Researcher: The target is a TonB-dependent receptor plug domain-containing protein from a Gemmatimonadota bacterium.

Target sequence: MLTRAHSHLLVAAVLLATGCASSGESGPRRSRDVITSEELMEVPHSTVFDAVRALRPRWLQPRNMGSLRSQVQQTPRVYVDGQFRGDLVELSRYAPNEVEEIRYMNASDATTRFGTNHVAGAIIVTTRRR

Starting nanobody, numbered sequentially along the chain: QVQLQESGGGLVQPGGSLRLSCTASESLSSLYTVGWYRQISGKERELVARIEINGPGTDYSDSVKGRFTITRDNTKNTVYLQMNSLKRGDTAVYYCNALNLLPGGAVLIWGQGTQVTVSS

Predicted structure:
């Protein structure tokens, strides 16, 4: 009887490790999902809201949710330095020169990171250290 | 472009009442939310109250719950803030704001502000 056949259980662990490594924050498509401080400084804007509207207008598009009888629109939820702040109006409270990075997460990634109620994704603002 | 005009600010004693009005230059029904924000001198602008135009939602900051009421009158294209039991800490410039959800993306609209002063 060959008891060494159970060594196949180790193969599954290797496949899981490779999958997790590829879910990082970097990637070629992330340039469309990120506004850097360098990009913000190229064109003056009064607020982060104005900058996002000019540079990434698709981030501000509403998403429909709800039943056929009730259509409810949602906008991205806004996070600043890891803290939930509210809706898009909160982006008007920040100046571009205070910001290191602005990132968009789609609904799937935002749900994985922050939980339910992210049908339109999230906008994540990282402020500069001072 | 939609424009917002505030009115109704002024001087009032503690415990008094005021009613602010925010009138839109176009139909309210085209807006997603209308809200009131205030800026206390030397501080950042903060939410006071917000109303969904085509839904049932209202939001109030904790500091005004039970004292302030936001309402709308679509026939007059106007959103109101009834402010009761006013305190000296309510002294601020009050701004109307609208969030308009367009197919090309959201647009924020701000009024010019109206001063509310609560003093003895």
């Amino acid at each position: 009887m060959l008891t060494r056949a159970h060594s196949h259980l180790l193969v599954a662990a290797v496949l899981l490790a490779t999958g997790c490594a590829s879910s990082g924050e970097s990637g070629p498509r992330r340039s469309r999902d990120v506004i850097t401080s360098e990009e913000l400084m190229e064109v003056p804007h009064s607020t982060v809201f104005d900058a996002v509207r000019a540079l990434r207008p698709r981030w501000l598009q509403p998403r429909n949710m709800g039943s056929l009888r009730s259509q409810v629109q949602q906008t991205p939820r806004v996070y600043v330095d890891g803290q939930f702040r509210g809706d898009l109006v909160e982006l008007s409270r920040y100046a571009p020169n205070e910001v290191e990075e602005i990132r968009y997460m789609n609904a799937s990634d935002a749900t994985t990171r922050f939980g339910t109620n992210h049908v339109a994704g999230a906008i994540i603002v990282t402020t500069r250290r001072r | 472009q939609v424009q917002l005009q505030e009115s109704g600010g002024g001087l009032v004693q503690p415990g008094g009442s005021l009613r602010l009005s925010c009138t839109a230059s176009e139909s309210l029904s085209s807006l997603y939310t209308v809200g009131w924000y205030r800026q206390i001198s030397g501080k950042e602008r903060e939410l006071v109250a917000r109303i969904e135009i085509n839904g049932p939602g209202t939001d109030y900051s904790d500091s005004v719950k039970g004292r302030f009421t936001i309402t709308r009158d679509n026939t007059k294209n106007t959103v109101y803030l009834q402010m009761n039991s006013l305190k000296r800490g309510d002294t601020a410039v009050y701004y109307c704001n609208a969030l308009n959800l367009l197919p090309g993306g959201a647009v924020l609209i701000w009024g010019q502000g109206t001063q509310v002063t609560v003093s003895s």

Modeller: Every structure and binding outcome here is a prediction from a modelled interface, not a measurement.

Researcher: How would Arg50Ile change the binder's engagement with the target?

Modeller: It is predicted to weaken engagement. Arg50, in the binder's CDR2, lies against the target's Asp87 and forms a salt bridge with it. Isoleucine is shorter and uncharged, and the variant has no reliable docked position. The lost charge pairing is the likely cause.

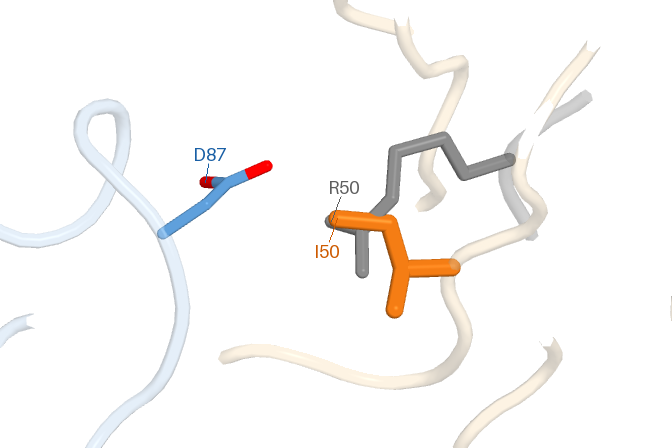
Arg50Ile beside the target's Asp87, with the old side chain gray, the new one orange and target residues blue. Throughout, dashed lines are the polar contacts of just the one model drawn; the discussion ignores those that don't recur across predictions.

Researcher: Is binding preserved in the Leu108Asn variant?

Modeller: No, predicted binding is reduced. Leu108, in CDR3, rests against the target's Phe49 and Val89, both helical and hydrophobic. With asparagine the complex becomes uncertain, probably because a polar amide is a poor partner for that greasy surface.

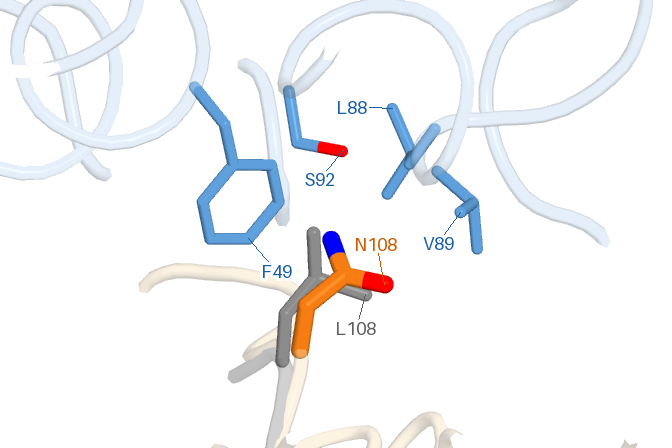
Leu108Asn overlaid on the earlier pose, with the target's Phe49, Leu88, Val89 and Ser92.

Researcher: Is Ala106Leu expected to increase affinity?

Modeller: No, a decrease is expected. Ala106, in CDR3, makes a backbone-to-backbone hydrogen bond with the target's Leu60. Leucine could in principle keep that bond, yet no dependable pose emerges. Where the main chains come this close, a larger side chain may not fit.

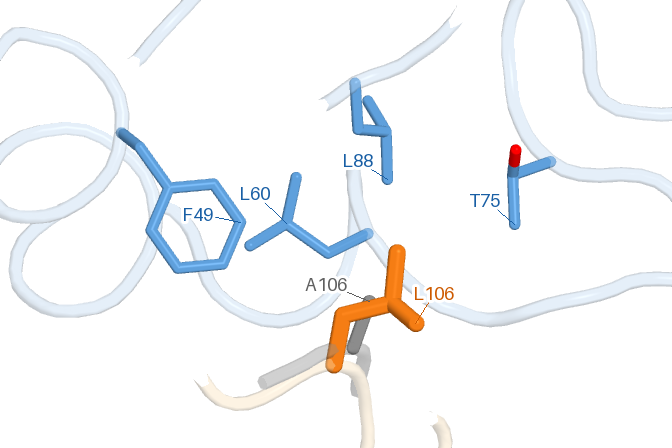
Ala106Leu with the target's Phe49, Leu60, Thr75 and Leu88.

Researcher: Should I expect Asn97Gln/Leu101Asn to leave binding intact, or change it?

Modeller: Expect a change for the worse. In CDR3, Asn97 contacts the target's Val89, while Leu101 sits against its loop residues Pro62, Gln73 and Thr75. This candidate lengthens one side chain and makes the other polar, and its placement is uncertain. Losing leucine's hydrophobic contact could matter, but the two effects can't be separated.

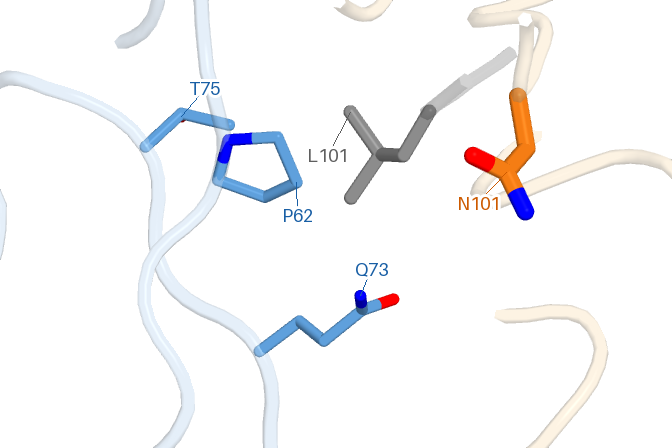
Leu101Asn overlaid on the earlier pose, with the target's Pro62, Gln73 and Thr75.

Researcher: Is Leu108Glu better, worse or the same as the best design so far?

Modeller: Worse, by prediction. Glutamate puts a negative charge where leucine meets the target's Phe49 and Val89, and no convincing complex results. Shielding a charge from water against nonpolar residues is usually costly, which may explain it.

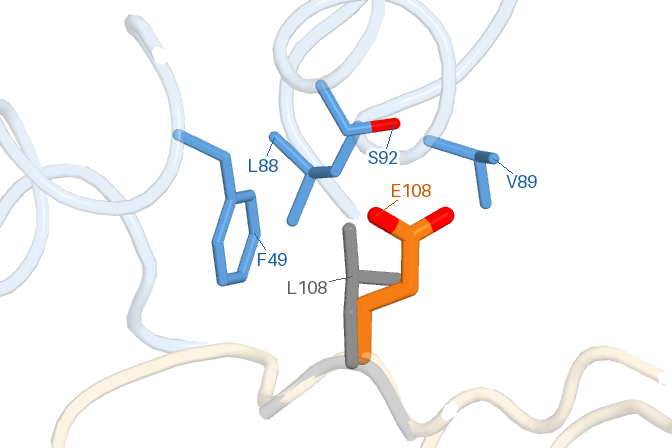
Leu108Glu overlaid on the earlier pose, with the target's Phe49, Leu88, Val89 and Ser92.

Researcher: What consequence does Leu108Pro have for binding?

Modeller: Very little; predicted binding is about the same. Proline keeps the contacts with the target's Phe49 and Val89, although the binder's Leu101 loses touch with the target's Thr75. A compact nonpolar ring seems able to stand in for leucine. With no clear gain, the starting sequence remains the best design so far.

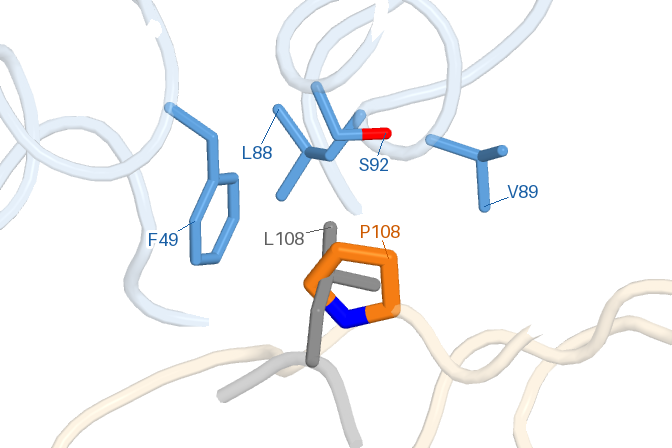
Leu108Pro with the target's Phe49, Leu88, Val89 and Ser92.

Researcher: How would Leu108Tyr change engagement?

Modeller: It weakens the modelled engagement. Leucine's contacts with the target's Phe49 and Val89 give way to an uncertain pose. Tyrosine offers plenty of nonpolar surface, but its large, rigid ring and hydroxyl may be hard to accommodate there.

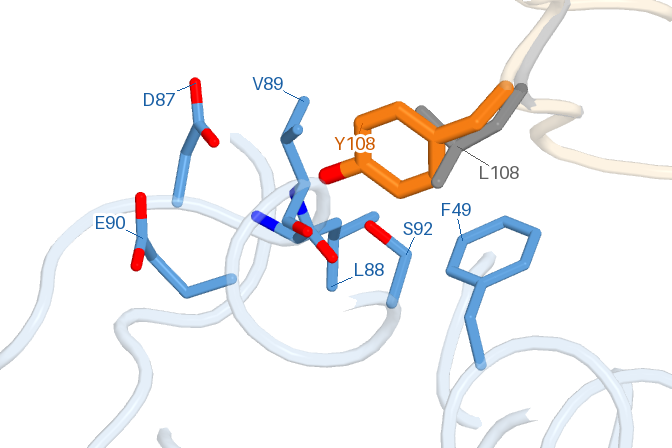
Leu108Tyr overlaid on the earlier pose, with target residues including Phe49, Val89 and Glu90.

Researcher: Is binding preserved with Gly105Trp?

Modeller: No, it is predicted to fall. Gly105, in CDR3, only grazes the target's Leu60 and Gln61, and the tryptophan variant can't be placed reliably. Its double ring might disturb the loop, but such faint contacts don't establish a reason.

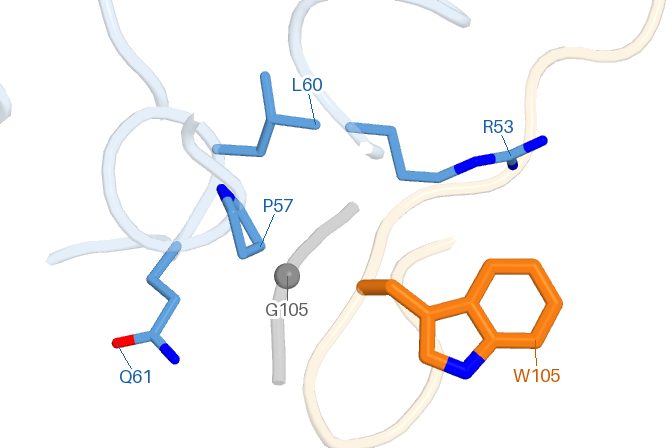
Gly105Trp with the target's Arg53, Pro57, Leu60 and Gln61.

Researcher: Is Leu101Asn/Leu108Arg expected to increase affinity?

Modeller: No, it is expected to lower it. The binder gives up one leucine against the target's Pro62, Gln73 and Thr75, and another against Phe49 and Val89, leaving no trustworthy pose. Trading hydrophobic side chains for polar and charged ones plausibly hurts, though neither substitution can be blamed individually.

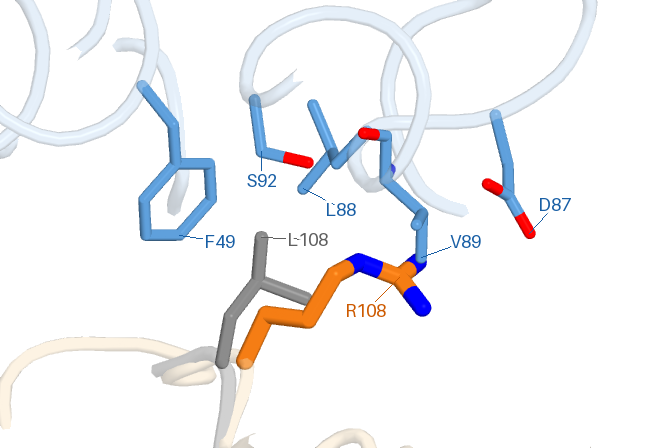
Leu108Arg overlaid on the earlier pose, with target residues including Phe49, Asp87 and Val89.

Researcher: Should I expect Gly105Tyr/Val107Ser to leave binding intact, or change it?

Modeller: Expect a change for the better. Both CDR3 positions stay peripheral: Tyr105 brushes the target's Gln61, and Ser107, like the valine before it, skims Phe49 and Arg53. The larger differences are nearby. The binder's Leu99 now lies against Phe49 and its Ala106 backbone hydrogen-bonds to Arg53, while Leu101 loses contact with Gln73 and Thr75.

That suggests the loop settles differently, though neither substitution alone can take the credit. It also shows that position 105 can hold an aromatic ring in this setting. Both substitutions are carried forward in the best design so far.

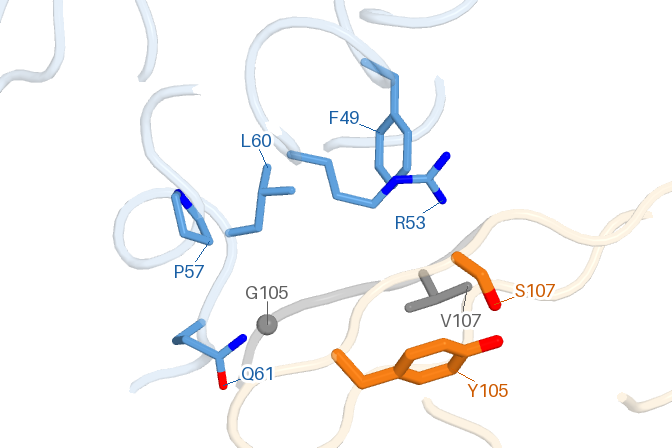
Gly105Tyr/Val107Ser with target residues including Phe49, Arg53 and Gln61.

Researcher: Is Tyr32Ile better, worse or the same as that design?

Modeller: Far worse, according to the prediction. Tyr32, in CDR1, lies against the target's Pro62, Gln73 and Thr75 and hydrogen-bonds to the Gln73 backbone. With isoleucine there is no settled arrangement. Hydrophobicity alone seems insufficient without the broad ring and its hydroxyl.

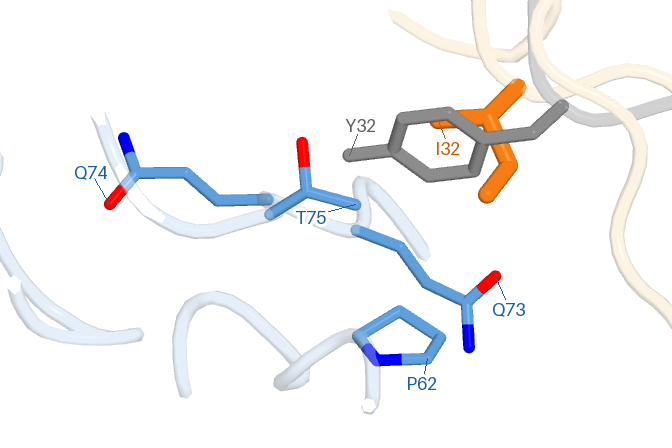
Tyr32Ile with the target's Pro62, Gln73, Gln74 and Thr75.

Researcher: What consequence does Asn100Leu/Tyr105Lys have?

Modeller: Predicted binding becomes much weaker. In CDR3, Asn100 has no consistent target contact and Tyr105 merely brushes the target's Gln61, yet the variant has no reliable pose. The contacts don't explain so large a loss. Either substitution might alter the loop's shape.

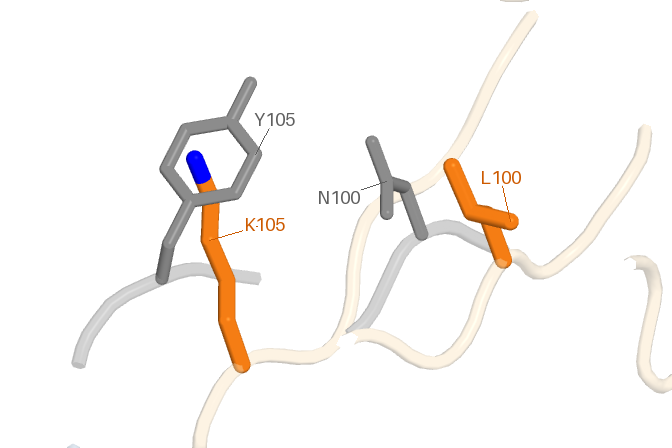
Asn100Leu/Tyr105Lys, with no target residue near enough to be drawn.

Researcher: How would Tyr32Asp change engagement?

Modeller: It greatly weakens predicted engagement, and the docking becomes uncertain. Aspartate is short and charged, so it probably can't cover the target's Pro62, Gln73 and Thr75 or replace the hydrogen bond to the Gln73 backbone. Together with the isoleucine result, this suggests that the site needs tyrosine's combination of reach, flat surface and hydrogen bonding.

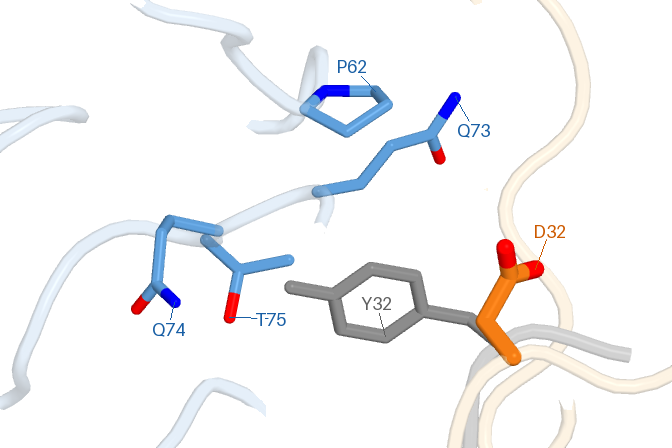
Tyr32Asp with the target's Pro62, Gln73, Gln74 and Thr75.

Researcher: Is binding preserved in the Leu102Arg variant?

Modeller: Preserved and improved, in the prediction. Leu102, in CDR3, makes only glancing contact with the target's Gln61, whereas Arg102 hydrogen-bonds to it through the binder's backbone. No salt bridge appears, so the benefit may come from loop positioning, with arginine better suited than leucine to facing water. Arg102 joins the best design so far.

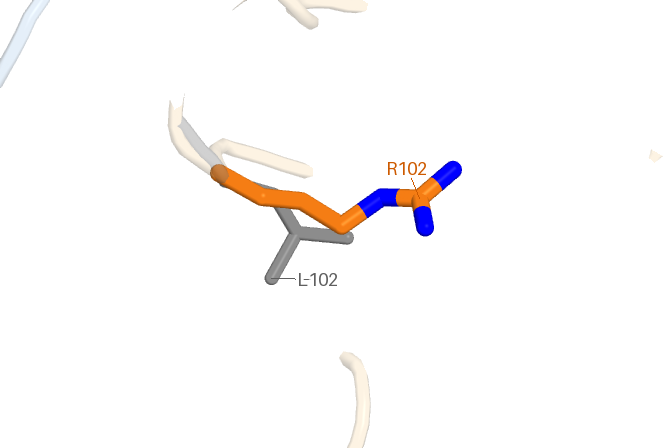
Leu102Arg, with no target residue near enough to be drawn.

Researcher: Is Asn97Tyr expected to increase affinity?

Modeller: Yes, a large increase is expected. Like asparagine, tyrosine at this CDR3 position contacts the target's Val89, but its ring offers a broader nonpolar face. The binder's framework Tyr37 also gains a hydrogen bond to the target's Glu90, and the target's Leu88 is now met by Leu101 instead of Leu99. Better filling around Val89 probably seats the binder more snugly. Tyr97 is kept in the best design so far.

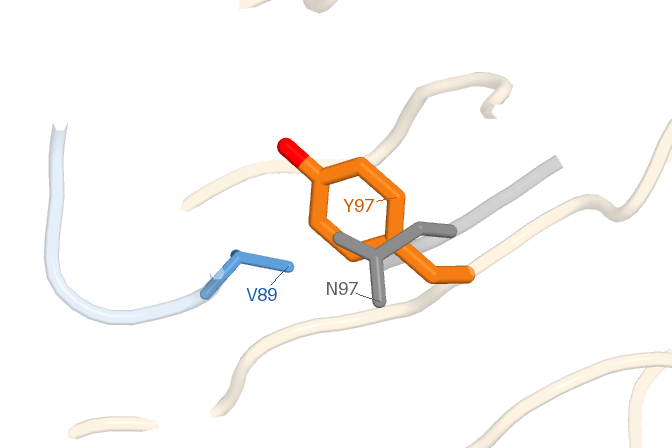
Asn97Tyr with the target's Val89.

Researcher: Should I expect Leu108Phe to leave binding intact, or change it?

Modeller: Expect a large change for the worse. Phenylalanine still meets the target's Phe49 and Val89 and also reaches Ser92, but the pose shifts. The binder's Leu47 now contacts the target's Phe84, and its Asp59 forms a salt bridge with the target's Arg77. That same arginine comes close to the binder's Arg50, pairing like charges.

The ring probably displaces the binder, and the added contacts don't compensate. Since phenylalanine has no hydroxyl, bulk may also be tyrosine's difficulty at this position. Leu108 stays.

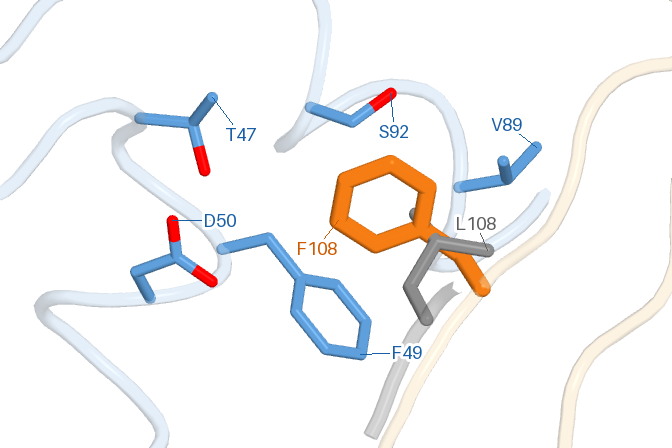
Leu108Phe with target residues including Phe49, Val89 and Ser92.

Researcher: Which design is best overall?

Modeller: The one carrying Asn97Tyr/Leu102Arg/Gly105Tyr/Val107Ser. Its modelled interface is confident, and it is predicted to bind far better than the starting design.

Final sequence: QVQLQESGGGLVQPGGSLRLSCTASESLSSLYTVGWYRQISGKERELVARIEINGPGTDYSDSVKGRFTITRDNTKNTVYLQMNSLKRGDTAVYYCYALNLRPGYASLIWGQGTQVTVSS

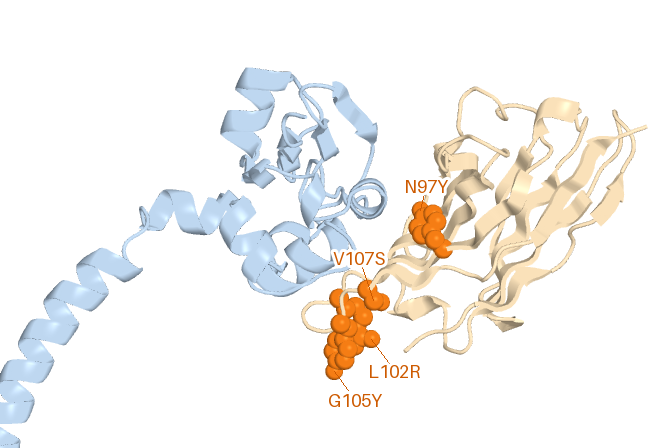
The whole final complex, with the target pale blue, the binder pale orange and side chains that differ from the start as orange spheres.

Researcher: What does this target want from a binder?

Modeller: The predictions favor hydrophobic cover over the target's helical Phe49, Leu88 and Val89. The binder's Tyr37, Tyr97, Leu108 and Trp110 gather around Val89, Leu99 and Leu108 meet Phe49, and Leu101 spans Leu88 and Pro62. Position 97 benefits from tyrosine's ring, whereas position 108 prefers a modest aliphatic side chain, leucine or proline.

On the target's loops, they favor tyrosine at binder position 32, against Pro62, Gln73 and Thr75, and arginine at 50 to pair with Asp87. A small residue at 106 suits the close backbone approach to the target's Arg53. The final model also has the binder's Tyr37 bonding to Glu90, Glu44 and Arg45 engaging Arg93, and Pro56 touching Val72, though no candidate varies these. At the CDR3 fringe, Arg102 and the Tyr105/Ser107 pair are favored, perhaps through loop shape.

The predictions argue against polar, charged or aromatic side chains at 108, leucine at 106 and tryptophan at 105, and against giving up Tyr32's ring and hydroxyl or Arg50's charge.